# Recognizing a strand and helix surface on a Bacteroidaceae DUF4248 protein

A site built from a β-strand, loops and helices poses a mixed chemical problem. Its polar groups give up water when covered and need new hydrogen-bond partners, while its nonpolar groups need a complementary shape. Here the site belongs to a DUF4248 domain-containing protein from a Bacteroidaceae bacterium, and the partner is an 87-residue minibinder. All complexes described are computer models, and the binding outcomes are predicted from them, not measured.

Target sequence: MNRNYQFQQVVFSVPDGFKVRMYGKAELALLYFPQAANSVNARRMLMRMLVRCKECYRMLCSMGYQRGLHTFTPMMVACIVHYCGVPPD

Starting binder: SLEEARKRFKRVKKVLEKLAKKIGGVDPEEIEKLVDAMIKEHAKLEGVKAYVITHSDLEKLLKEFAKTKDPEKVGKRFIEVLKERNQ

In silico complex, binder last:
Amino acid sequence: MNRNYQFQQVVFSVPDGFKVRMYGKAELALLYFPQAANSVNARRMLMRMLVRCKECYRMLCSMGYQRGLHTFTPMMVACIVHYCGVPPD
Amino acid sequence: SLEEARKRFKRVKKVLEKLAKKIGGVDPEEIEKLVDAMIKEHAKLEGVKAYVITHSDLEKLLKEFAKTKDPEKVGKRFIEVLKERNQ
């Protein structure tokens, strides 16, 4: 039996109403921050939210997130929703 | 470690606590036992992998637990659900 490595696996719980799929970074940012002045501002706000949650950001990076990515994979989206909750209506 | 695993399951536990208030029949001590059983079964999985589970998946598991009160059985069912969804 493998020792401590099994405890490093992660489970993301996501509400049924949120569609887990690939999202553009600007697309997802505008969902989280619909009152942003523009997509550049929305993306900045999104990245601030993600970086402030160290657990979320570390996990995203471990899944392949890099500076300059324009899209989030479905699993990255599940991670974001798990830690940060669903975007507002 | 078990403490680290409990930290990783903290948000799943919060979802289960909310669902338990909704459906009834499961008190906080029983939720602790269920979560520990889920962690135990999850620790048996090999490799490094992320899994997605929905709140309705968790609700079904919680309803089964409310009926059976068998955390080991439901913990094993939890792993089956993870594998089915993330196949």

In the starting model, the binder's strand and the residues flanking it, Lys49 to His55, form backbone hydrogen bonds with target Val10, Phe12 and Val14. Each mutant is made from the current lead and compared with it, beginning with this starting design.

## The flanking helices and the connecting loop

With R11Y+H55S, computed binding goes down sharply. In the lead, binder Arg11, on the first helix, forms a salt bridge with target Glu55 and rests against His82 and Tyr83. Binder His55, on the third helix, lies along target Ser13, Val14 and Pro15. Tyrosine lacks arginine's charge and serine offers much less surface than histidine, so either substitution could be costly. The mutant yields no reliable complex in which to examine them.

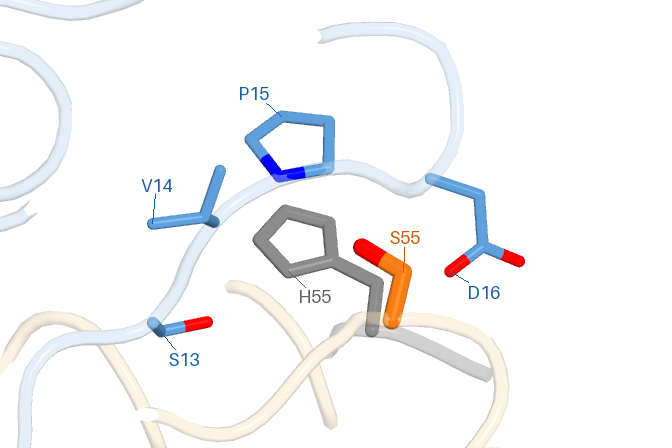
H55S is shown near target Ser13, Val14, Pro15 and Asp16, with the old side chain gray, the new one orange and the target's residues blue. Dashes in these pictures mark polar contacts in a single prediction; some don't hold up in repeat predictions, and the text doesn't count them.

R8E+K44P lowers computed binding. Binder Arg8, on the first helix, only grazes target Gln9, and the glutamate that replaces it lies against target Phe7. Binder position 44 has no lasting contact with the target as either lysine or proline. Proline may disturb the second helix, where it sits, or the charge reversal may be unfavorable, but the contacts do not settle the matter.

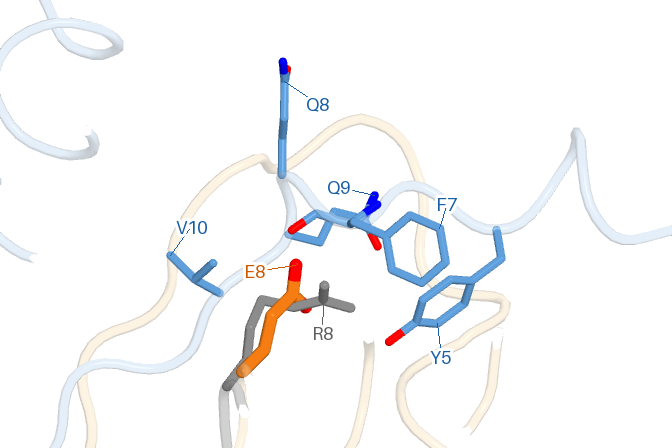
R8E is shown with target Tyr5, Phe7, Gln8, Gln9 and Val10.

V12L+V48Y leaves computed binding about where it was. Binder position 12, on the first helix, stays at the fringe of the interface, brushing target Ser13 and His82 with either side chain. In the binder's loop, Tyr48 settles against target Gln8, which valine scarcely reached. The added contact brings no evident net benefit.

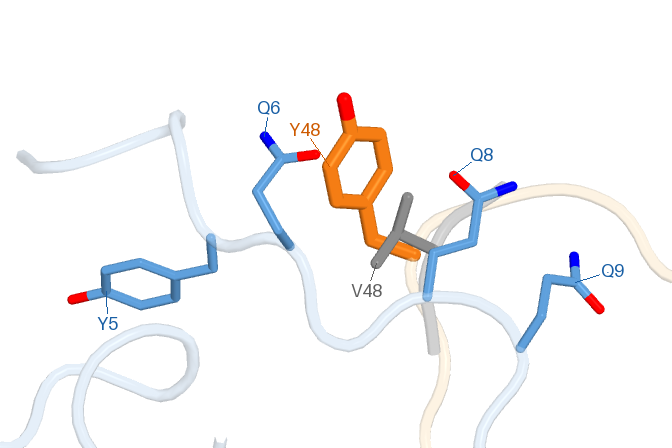
V48Y is shown with target Tyr5, Gln6, Gln8 and Gln9.

## The strand edge and its surroundings

Computed binding falls steeply with E46A+Y51P. In the lead, binder Glu46 has a backbone hydrogen bond with target Gln9, and the main chain of binder Tyr51 pairs with target Val10 and Phe12. Alanine retains the backbone groups of glutamate, whereas proline has no amide hydrogen to donate. Broken strand pairing is therefore the likelier cause, although the substitutions are not separated and the mutant adopts no dependable binding position.

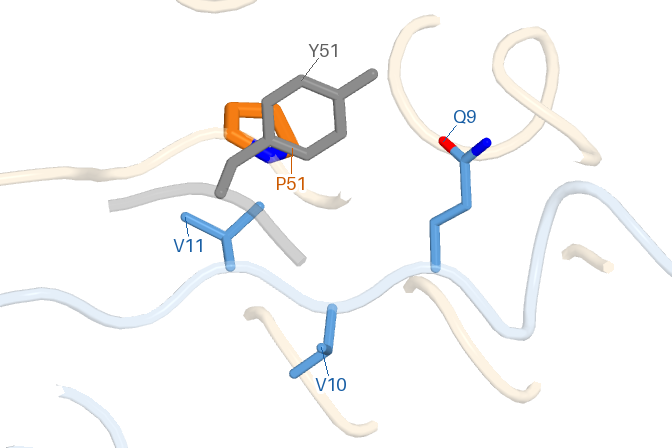
Y51P is shown with target Gln9, Val10 and Val11, the variant being laid onto the earlier design's pose.

V12I makes little difference to computed binding. Isoleucine adds a carbon to this binder side chain and turns a glancing contact with target Val11 into real packing. Together with the earlier leucine mutant, this suggests that position 12 accepts several aliphatic residues without much preference.

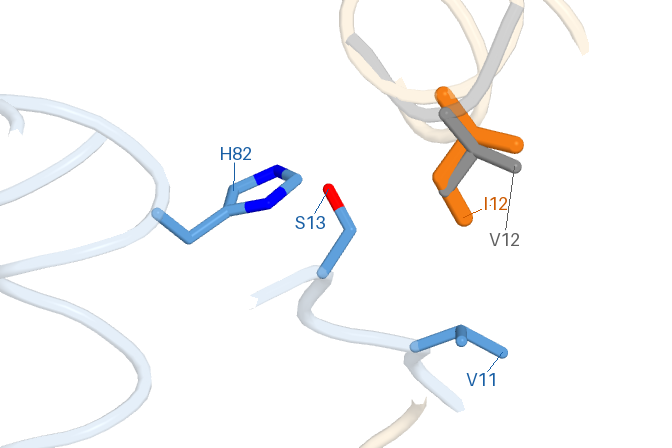
V12I is shown with target Val11, Ser13 and His82.

For R8Y+K49Y, the result is a large drop in computed binding. Binder Arg8 has only slight contact with target Gln9 in the lead, and binder Lys49 pairs with target Val10 through its backbone, as tyrosine could also do in principle. Two positive charges give way to bulky rings, but no trustworthy complex emerges, and the old contacts do not explain the loss.

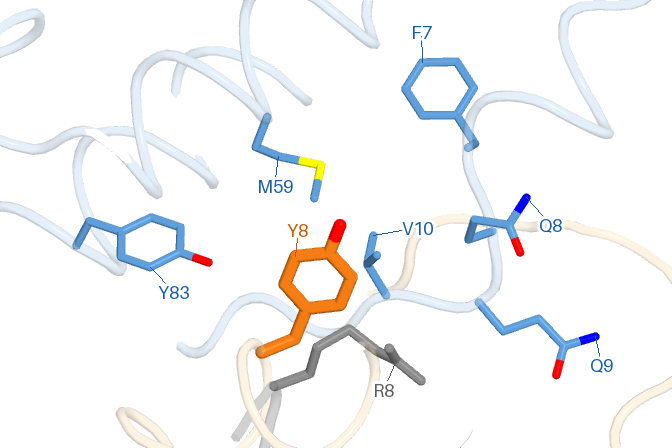
R8Y is shown with target Phe7, Gln8, Gln9, Val10, Met59 and Tyr83.

Computed binding holds roughly steady with A50P. Binder Ala50, in the strand, touches target Met75, and proline keeps that contact while adding target Phe12. Along a paired edge strand, alternate residues turn their backbone groups toward the partner. Position 50 makes no backbone hydrogen bond to the target, which probably explains why proline can be accommodated here.

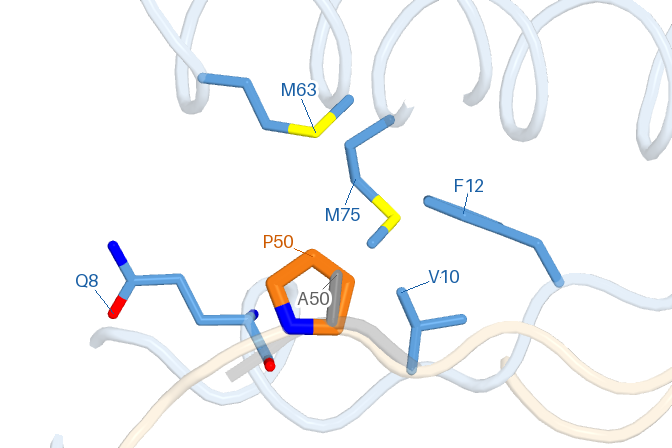
A50P is shown with target Gln8, Val10, Phe12, Met63 and Met75.

E46D has essentially no effect on computed binding. The shorter acid preserves the binder loop's backbone hydrogen bond with target Gln9, as expected of a bond that does not use the binder's side chain. New hydrogen bonds link binder Arg8 to target Gln8 and the backbone of binder Leu45 to target Gln9, without evident gain. The starting design remains the current lead.

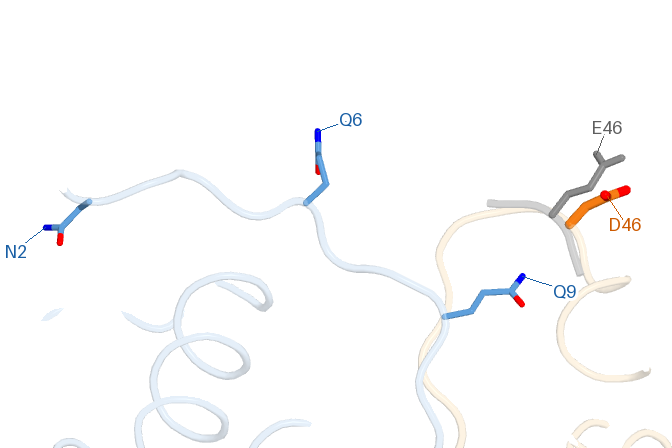
E46D is shown with target Asn2, Gln6 and Gln9.

## The binder strand against the target helices

With V48K+V52I, computed binding goes up, and both substitutions pass into the current lead. Binder Val52, in the strand, contacts target Met75, and the longer isoleucine reaches Ala78 as well. It keeps the β-branching that suits a strand while covering more nonpolar surface. Binder Lys48, like the valine before it, only skims target Gln9. Elsewhere, binder Leu45 gains a backbone hydrogen bond with target Gln9, and binder Phe78 loses contact with target Val11. Fuller packing at position 52 is a plausible explanation, though neither substitution is tested alone.

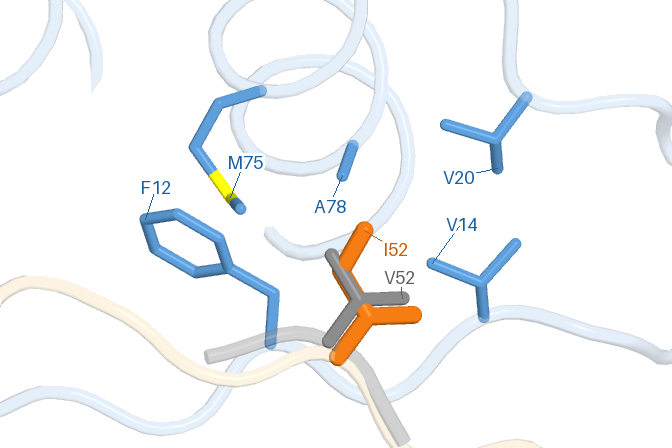
V52I is shown with target Phe12, Val14, Val20, Met75 and Ala78.

A5G+A50F raises computed binding, and this pair is also carried forward. In the lead, the methyl group of binder Ala50 meets target Phe7 and Met75. Phenylalanine instead contacts target Val10, Phe12, Met59, Met63 and Met75, spanning strand and helices. Methionines are flexible and polarizable, well suited to molding around an aromatic ring.

Binder position 5, on the first helix, has no persistent target contact before or after, so the ring is the more likely source of the gain, although it is not isolated. Among other shifts, binder Arg8 now lies against target Phe7, and binder Arg11 adds a hydrogen bond to the backbone of target Tyr83.

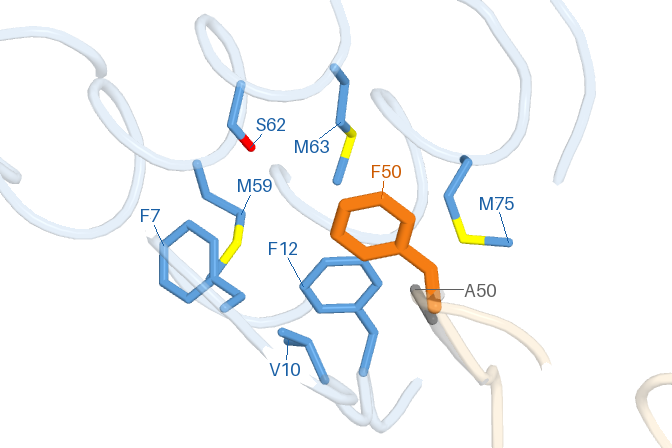
A50F is shown with target Phe7, Val10, Phe12, Met59, Ser62, Met63 and Met75.

## Polar side chains around the strand

Computed binding goes down with R11H. Histidine at this binder position still rests on target His82 and Tyr83, but loses both the salt bridge to Glu55 and the hydrogen bond to the Tyr83 backbone. Since the packing survives, arginine's reach and its charged, hydrogen-donating tip appear to be what matter. The tyrosine tried earlier also lacks that tip.

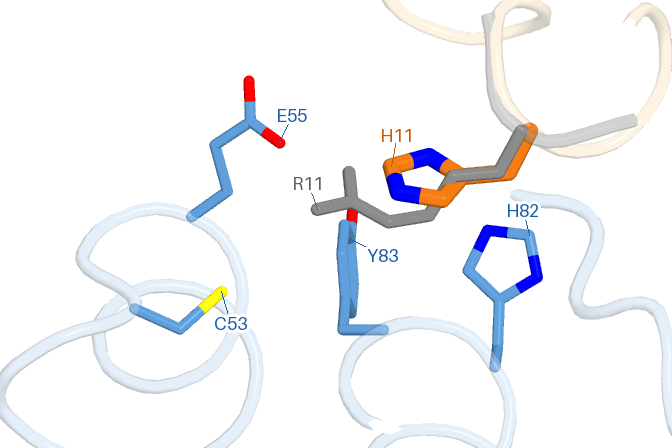
R11H is shown with target Cys53, Glu55, His82 and Tyr83.

H55L sends computed binding far down. Binder Leu55 keeps the backbone hydrogen bond with target Val14 and the contact with Pro15, but no longer packs against Ser13 or Val14. The salt bridge from binder Arg11 to target Glu55 also disappears, as does a hydrogen bond from binder His42 to the backbone of target Gln9. The flat, polar imidazole seems to fit this spot in a way that a branched hydrocarbon cannot, perhaps helping to seat the whole binder.

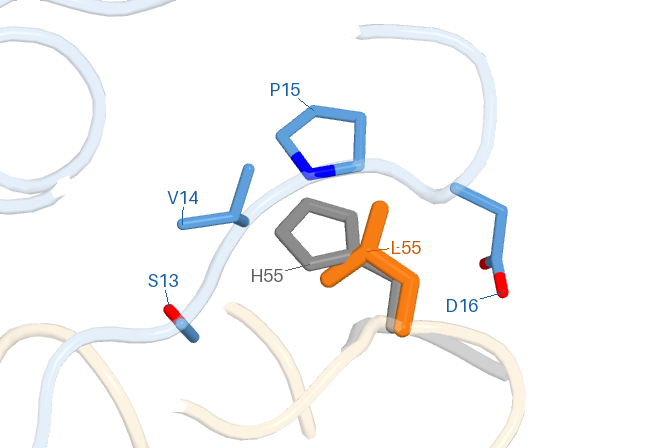
H55L is shown with target Ser13, Val14, Pro15 and Asp16.

R8V+K48R brings a decline in computed binding. Binder Val8 gives up arginine's packing against target Phe7 and merely brushes Gln9, while binder Arg48 gains a backbone hydrogen bond with Gln9. Binder Arg11 also loses its bond to the backbone of target Tyr83. Every mutant that replaces Arg8 has lower computed binding, which suggests that the arginine is useful, but each also carries a second substitution.

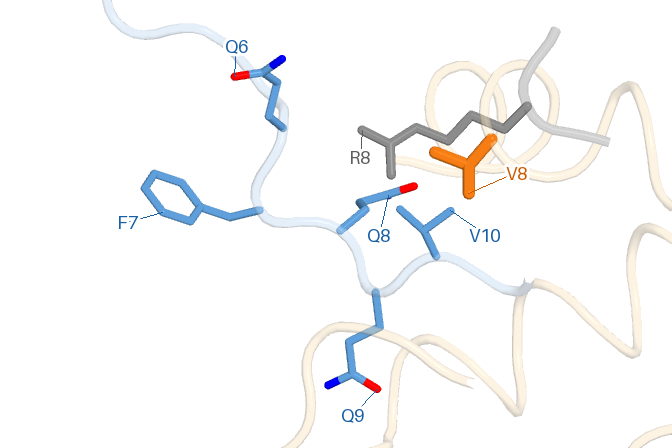
R8V is shown with target Gln6, Phe7, Gln8, Gln9 and Val10.

## Along the target's Phe7 to Asp16 segment

With Y51Q, computed binding is practically unchanged. Binder Gln51 loses the ring's contact with target Gln9 but retains the backbone pairing with Val10 and Phe12. This position seems to contribute mainly through its main chain, which fits the steep fall seen in the mutant with proline here.

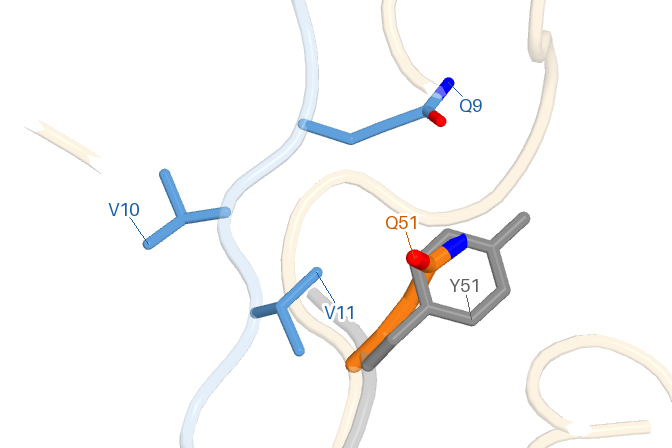
Y51Q is shown with target Gln9, Val10 and Val11.

L45Y+H55K reduces computed binding severely. In the binder's loop, Tyr45 trades leucine's packing on target Gln9 for a backbone hydrogen bond with it. Binder Lys55 loses histidine's packing and its backbone bond with target Val14, keeping only faint contact with Val14 and Asp16. The salt bridge of binder Arg11 is again lost. Tyr45 may contribute, but the large losses with serine, leucine and now lysine at position 55 point to a specific need for histidine.

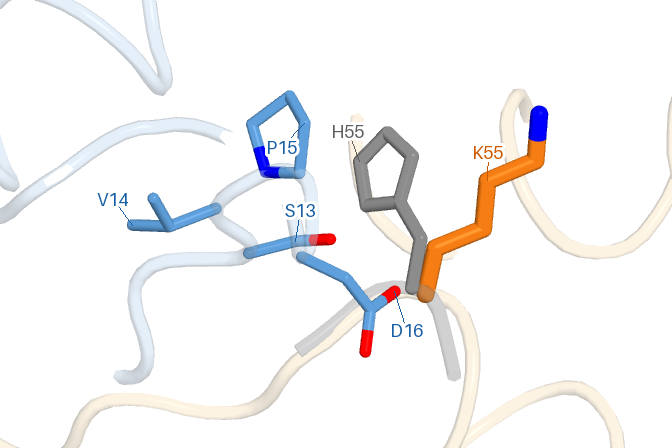
H55K is shown with target Ser13, Val14, Pro15 and Asp16.

Computed binding rises with H42F, which becomes the current lead. Binder His42, on the second helix, lies against target Gln9 and hydrogen-bonds to its backbone. Phenylalanine covers target Phe7, Gln9, Val10 and Val11, and a backbone hydrogen bond with Gln9 is still present. Binder Phe9 and Tyr51 also gain contact with target Val11, and binder Ala43 forms a backbone bond with target Gln9, while binder Leu45 and Leu82 lose packing contacts. These largely nonpolar surroundings apparently suit a hydrophobic ring better than an imidazole, which is costlier to remove from water.

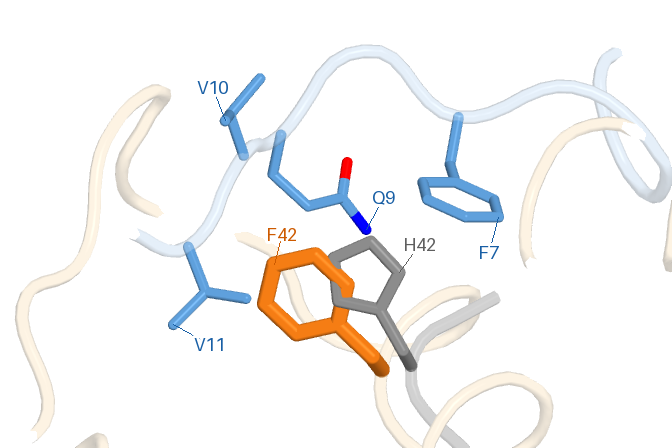
H42F is shown with target Phe7, Gln9, Val10 and Val11.

## The assembled interface

The best design overall carries A5G+H42F+V48K+A50F+V52I. Its computed binding is far above that of the start, and its interface is modeled with confidence.

Final binder: SLEEGRKRFKRVKKVLEKLAKKIGGVDPEEIEKLVDAMIKEFAKLEGKKFYIITHSDLEKLLKEFAKTKDPEKVGKRFIEVLKERNQ

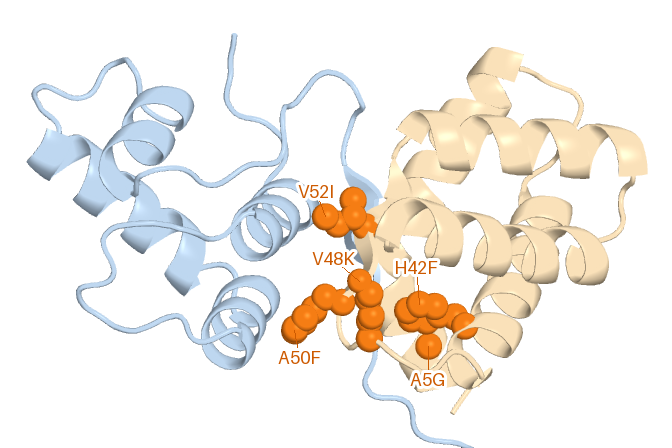
The whole final complex is shown with the target pale blue, the binder pale orange and the side chains that differ from the start as orange spheres.

The predictions favor a binder that pairs its backbone with target Val10, Phe12 and Val14 and surrounds that pairing with well-fitted nonpolar side chains. The clearest gain comes from phenylalanine at binder position 42, covering target Phe7, Val10 and Val11. Phenylalanine at binder position 50, among the target's methionines, and isoleucine at 52, against target Met75 and Ala78, are also favored, though each arrives with a companion substitution.

At the flanks, the predictions favor histidine at binder position 55, along target Ser13 to Pro15, and arginine at 11, beside target His82 and Tyr83. In the final model that arginine bonds to the Tyr83 backbone, although its earlier salt bridge is no longer seen. Binder positions 12, 46 and 51 tolerate some side-chain variation. The changes to avoid are replacing binder His55 or Arg11 and, less certainly, replacing binder Arg8 or placing proline where the strand must donate a hydrogen bond or within the second helix.